# Mutations in an antibody Fv modelled against LYR motif-containing protein 9

Target, LYR motif-containing protein 9: MAPLPGAELVQRPLQLYRYLLCCCRQLPTQGIQEHYKHAVRQSFRVHADEDNPERIQQIIKRAIEDADWVMNKYRKQH

Starting Fv, with heavy (HC) and light (LC) chains each numbered sequentially: VH: EVQLQQSGPELVKPGASVKISCKASGYDFDYYGMNWVKQSHGKNLEWIGLILSLVDAIRYNQKFKGKATLTVDKSSRTAYMELLSLTSEDSAVYYCARKDIDLVWTIVWGAGTTVTVSS VL: DIQMTQTTSSLSASLGDRVTISCRASQDIKKLIHWYQQKPDGTVNLLIFYATKLQSGVPSRFSGSGSGTDYSLTISNLEQEDIATYFCQQTYNTPTTFGGGTKLEIK

Structure prediction before any mutation:
């Protein structure tokens, strides 16, 4: 199950950035939200010069899977 | 309309530093990055690096690490490149070129800034 | 780094001609190549992206082709304003790299 509606529409890096920040805002505390917002920004910094579409799609797929795992973790605890 | 205005020509001595600017207008500065490109002898183009203000990312071509420093001032929508420890090999035309986060090519280029390093 | 080679550094042609400018990559770049025109005054314009796609506002007499390591820019019906230097750029791997340029002159 996707972390939020519209995951299947995420095709481009800016769409992913916005989507992941929306996911972060659903986390239960501001401390947890800021922790994962930082992780999102760090991931985008590391990949800022990636221009290969195949690698970009792999990054997007993995990022959505990771977001789903994180959000499920905090739904069970909170 | 989208415009990139680069600072004027620089004549500098070896060993000095120079800081050139690229002022952006006509778009949302936060959603785009800025590439910098060196053109030597009117022909050879080399990518220097990218600064992306959305996430405060800076990426350098390894060849230019230690030579170039990229910064932005978001309030004035201006990108800067500082070149350190200038030699005659740094004499070139330097371009800023807008990076769309979602695109793999550069559509909008500045007019270039000529840097001349003379003894 | 991926090397981009434009073996022809200068090309002379007549108005109305069809010219082809070649670019070879040191490895397969899977059509992640873009073509730029640099006018004599230094102005740089994107012509073709992703090997074959025409940028908005660029005349249809410009076209791109190729795959793998071998790519070409074709200018049909050459006009006076086409006097420029033409560069290819790969964005398959970081750092992005450019060909050495092909200067087009009118006889």

All structures and outcomes here are computed predictions, and none is a laboratory measurement.

## 1. HC D56E/K99M/L103D and LC L32P

In the starting design, the first baseline, HC D56 and HC K99 form salt bridges with target R41 and D51, respectively. HC L103 grazes target R12 and D51, and LC L32 rests on target N52 and P53. The mutant is far inferior by the score and yields no reliable pose. Removing the charge that pairs with target D51 may contribute, but the four effects cannot be separated.

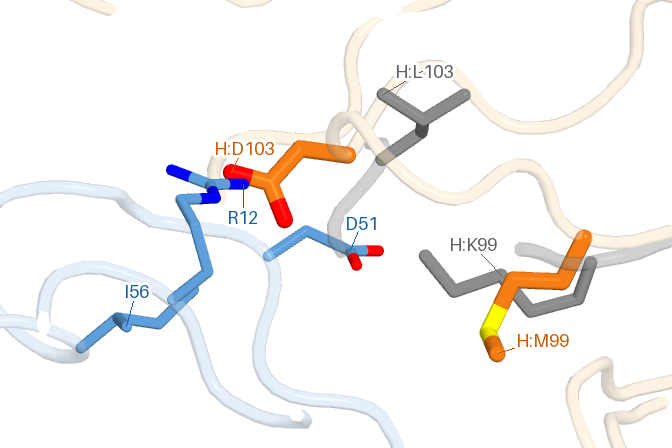
HC L103D/K99M laid onto the baseline pose near target R12, D51 and I56, with old side chains gray, new ones orange and target residues blue. Dashes in these pictures mark polar contacts in a single prediction; a bond that most other predictions lack is treated as absent in the text.

## 2. HC D56K and LC T91N/Y92L

HC D56 pairs with target R41, while LC T91 and LC Y92 lie against target D51 and N52. The backbone of LC Y92 also hydrogen-bonds to target R55. These mutations are expected to hurt greatly. The binder cannot be placed with confidence, possibly because lysine repels the arginine that aspartate attracted.

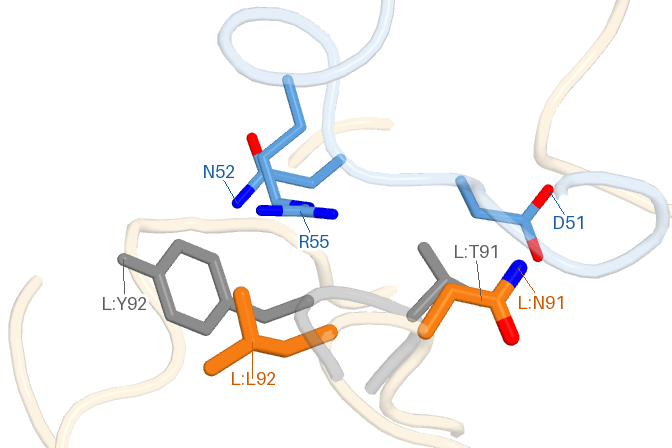
LC Y92L/T91N beside target D51, N52 and R55.

## 3. HC L50V/V55I/D102E

HC L50 contacts target A48 and D49, HC V55 sits against target Y17, F44 and R45, and HC D102 hydrogen-bonds with target R12 and L14. By the score, the mutant falls far below the baseline. No dependable pose emerges. Each mutation adds or removes just one carbon, suggesting that at least one site is sensitive to size.

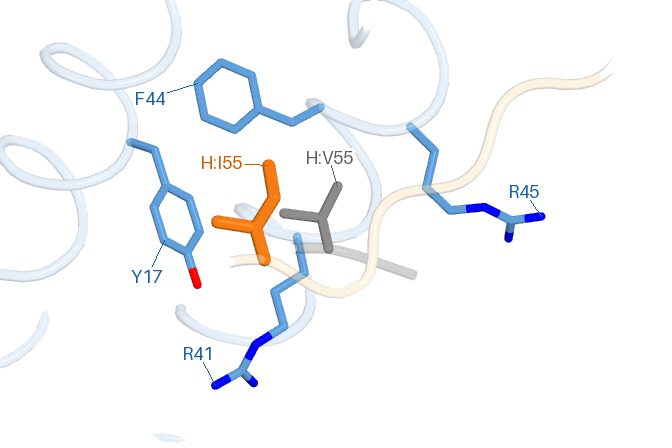
HC V55I among target Y17, R41, F44 and R45.

## 4. HC G33F/S53P and LC T94K

HC G33 and HC S53 have no persistent target contact, whereas LC T94 hydrogen-bonds to the backbone of target D49. The mutant is superior by the score and becomes the baseline.

LC K94 keeps that bond and adds salt bridges to target D49 and D51. HC F33 covers target A48 and D49, while HC L50 leaves A48 and HC P53 makes no lasting contact. Charge pairing with the acidic loop and added packing are both plausible causes.

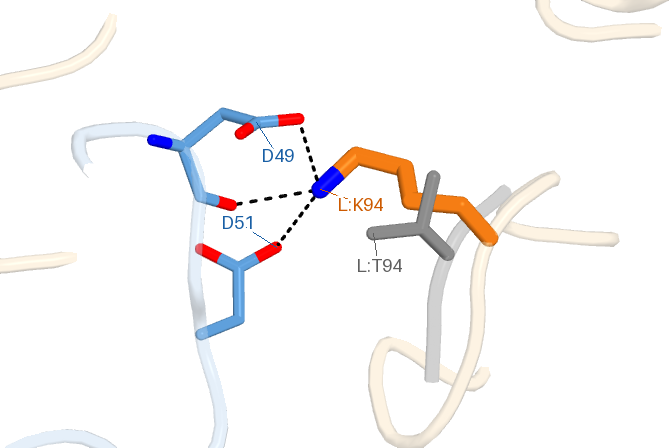
LC T94K beside target D49 and D51.

## 5. HC R59G/I101L and LC L32S

HC R59 bridges to target D49 and bonds to the target backbone at V46. HC I101 contacts target L14, and LC L32 contacts target N52 and P53. Together, the mutations are expected to hurt severely.

HC L101 still reaches target L14, but HC G59 and LC S32 scarcely meet the target. LC K94 also loses its bridge to target D49, so weaker charge pairing there is a likely cost.

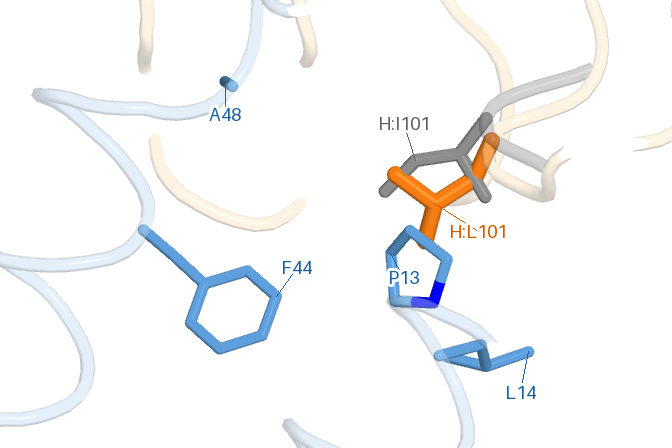
HC I101L near target P13, L14, F44 and A48.

## 6. HC D30E/Y31E/A57K and LC T91V

HC D30 has no stable contact, while HC Y31, HC A57 and LC T91 lie against target L14, R45 and D51, respectively. The combination is expected to help, and all four mutations enter the baseline.

Those three contacts persist, and HC E30 remains free. HC E31 adds a salt bridge to target R18. HC K57 bridges to target D49 and bonds to the target backbone at R45 and V46. The new charge pairs probably outweigh the hydrogen bonds lost by HC R59 and LC Y92, although no mutation is tested alone.

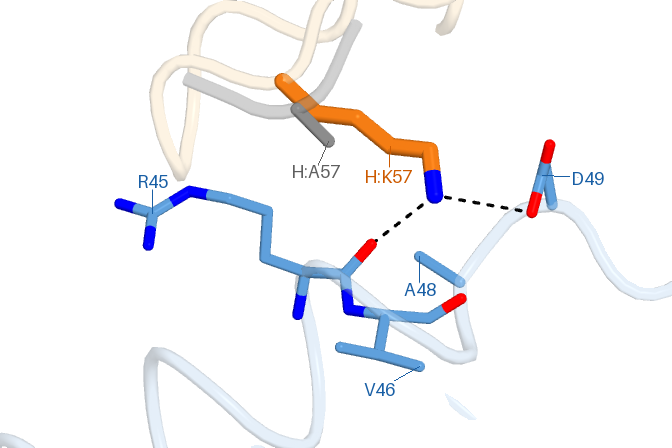
HC A57K beside target R45, V46, A48 and D49.

## 7. HC I107D

HC I107, in CDR-H3, makes no sustained contact with the target. Aspartate here is inferior by the score. It makes no such contact either, and the small gains elsewhere do not explain the decline. A charge replacing a hydrophobic side chain may disturb the antibody's own packing.

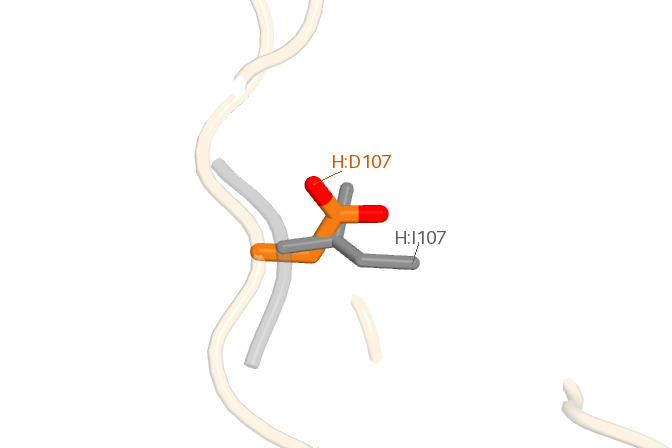
HC I107D, with no target residue close enough to draw.

## 8. HC F33L/K57R/R59Q/L103A

HC F33 covers target A48 and D49, HC K57 and HC R59 both bridge to D49, and HC L103 brushes target R12. This set is expected to hurt, and the baseline stands.

HC R57 keeps its salt bridge, but HC Q59 cannot form one, and HC L33 no longer reaches target A48. LC K94 also loses its bridge to target D51. A looser hold on the acidic loop is the likely explanation.

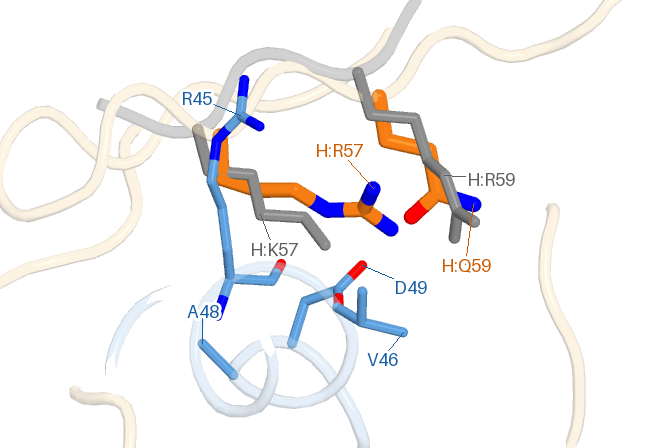
HC K57R/R59Q beside target R45, V46, A48 and D49.

## 9. HC V104P

HC V104 only skims target E50, D51 and I56. With proline, the design is superior by the score and is carried forward.

HC P104 merely brushes target D51, while HC L54 gains packing on target F44. Proline restricts backbone motion, so it may hold CDR-H3 in a suitable shape; its own contacts do not account for the gain.

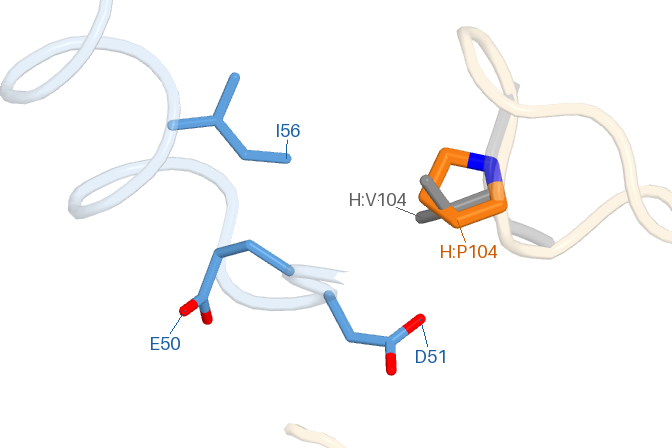
HC V104P near target E50, D51 and I56.

## 10. HC D28N/L103K and LC N93S

HC D28 and LC N93 lack steady contacts in this baseline, and HC L103 just reaches target R12. The mutant is about level by the score and is not adopted. Its contacts are essentially unchanged, suggesting that these peripheral positions have some latitude.

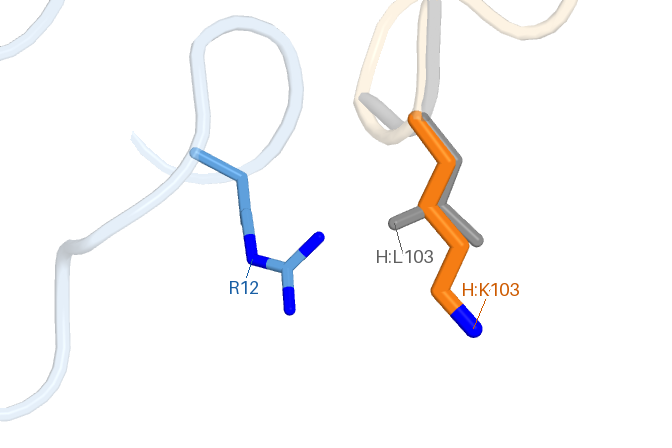
HC L103K near target R12.

## 11. HC E31Y/V55F/D56S and LC V91W

HC E31 and HC D56 pair with target R18 and R41. HC V55 nestles against target R41, F44 and R45, and LC V91 contacts target D51. The result is far inferior by the score.

Both salt bridges disappear, while LC W91 stays on target D51. HC F55 reaches target Y17, and HC L54 loses its packing on Y17 and F44. Lost charge pairs and crowding by the ring could both contribute.

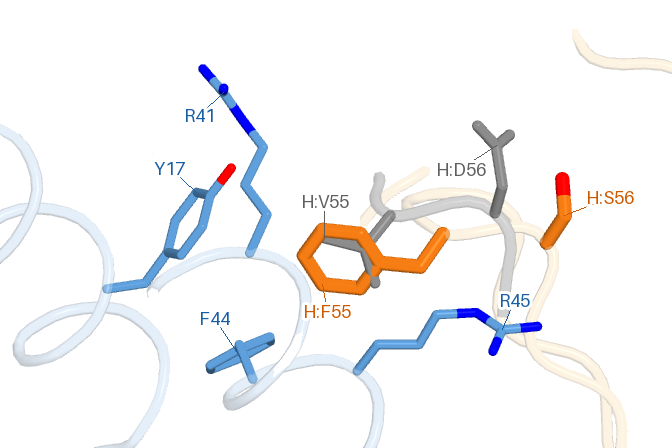
HC V55F/D56S among target Y17, R41, F44 and R45.

## 12. HC F33L/V55Y/D102Q and LC Y50F

HC F33 lies over target A48 and D49, HC V55 against target R41, F44 and R45, and HC D102 against target R12 and L14. LC Y50 bonds to the backbone of target D51. These changes are expected to hurt substantially.

HC Y55 hydrogen-bonds to target Y17, but HC L54 again loses Y17 and F44, consistent with crowding. LC F50, lacking a hydroxyl, gives up its bond. HC L33 leaves target A48, HC Q102 stops packing on target R12, and HC E31 loses target R18, so the cost may be shared.

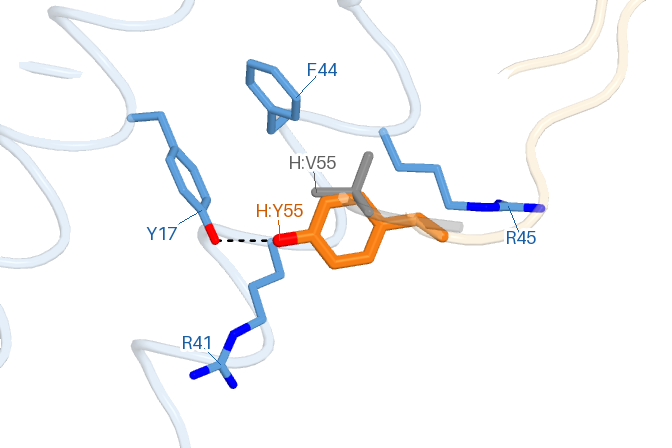
HC V55Y among target Y17, R41, F44 and R45.

## 13. HC L50F/L54I/D102N

HC L50 contacts target D49, HC L54 contacts target Y17 and F44, and HC D102 engages target R12 and L14. Little change is expected from this mutant, and the baseline is retained.

HC F50 stays on target D49, and HC I54 keeps Y17 but not F44. HC N102 preserves its packing and its bond to the backbone of target L14, though not the bond to R12. Asparagine matches aspartate in size, which may matter more here than charge.

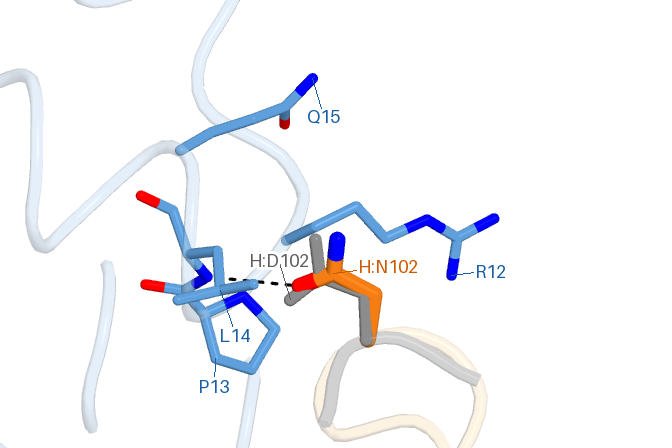
HC D102N beside target R12, P13, L14 and Q15.

## 14. HC K57M/I101Y and LC V91Y/K94N

HC K57 bridges to target D49, and LC K94 to both D49 and D51. HC I101 rests on target P13 and F44, and LC V91 on target D51. The score places this mutant far below the baseline, and its pose is unresolved. It removes two positive charges from the acidic loop's surroundings and adds two bulky rings, either of which could be responsible.

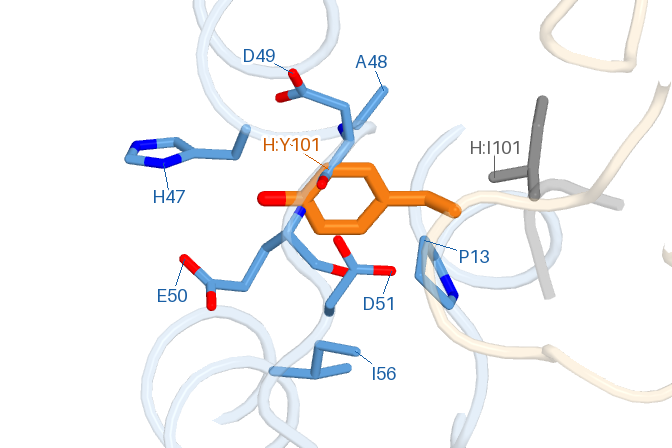
HC I101Y laid onto the baseline pose near target P13, H47, A48, D49, E50, D51 and I56.

## 15. HC V55Q

HC V55, in CDR-H2, fits against target R41, F44 and R45. This single mutation is expected to hurt greatly.

HC Q55 gains a hydrogen bond to target Y17 but packs only on F44. HC L54 loses Y17, HC L50 loses target D49, and HC D56 loses its bridge to R41. As with phenylalanine and tyrosine, a longer side chain appears to reach Y17 at its neighbours' expense.

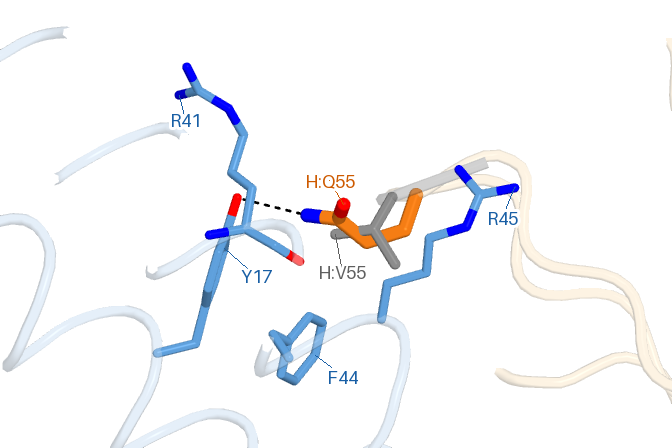
HC V55Q among target Y17, R41, F44 and R45.

## What the target wants from a binder

The best design is mutant 9, carrying HC D30E/Y31E/G33F/S53P/A57K/V104P and LC T91V/T94K. By the score it is far superior to the start, and its interface is predicted with confidence.

Final sequence: VH: EVQLQQSGPELVKPGASVKISCKASGYDFEEYFMNWVKQSHGKNLEWIGLILPLVDKIRYNQKFKGKATLTVDKSSRTAYMELLSLTSEDSAVYYCARKDIDLPWTIVWGAGTTVTVSS VL: DIQMTQTTSSLSASLGDRVTISCRASQDIKKLIHWYQQKPDGTVNLLIFYATKLQSGVPSRFSGSGSGTDYSLTISNLEQEDIATYFCQQVYNKPTTFGGGTKLEIK

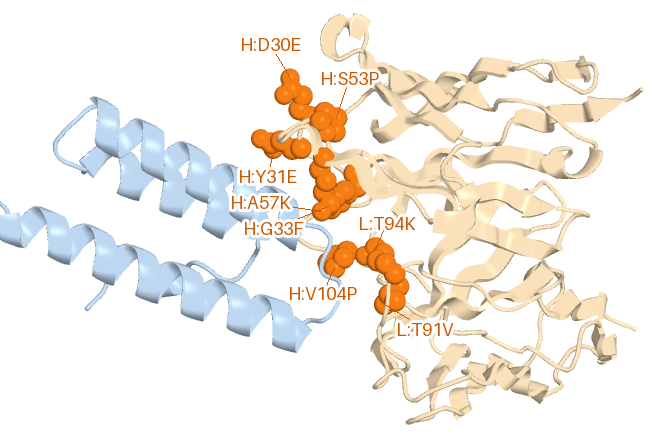
The final complex, with the target pale blue, the binder pale orange and side chains that differ from the start as orange spheres.

The predictions favor positive side chains at HC 57, HC 59, HC 99 and LC 94 around target D49 and D51, and acidic ones at HC 31 and HC 56 facing target R18 and R41. They favor compact aliphatic residues at HC 54, HC 55 and HC 101 around target F44, phenylalanine at HC 33 over target A48, and tyrosine at LC 50 for the backbone of target D51. Aspartate or asparagine suits HC 102 beside target L14, and proline suits HC 104.

They disfavor enlarging HC V55, even for a new hydrogen bond, placing aspartate at HC 107, and removing the salt bridges. Only the mutations at HC 55, HC 104 and HC 107 are tested singly, so the other preferences are inferred from combinations.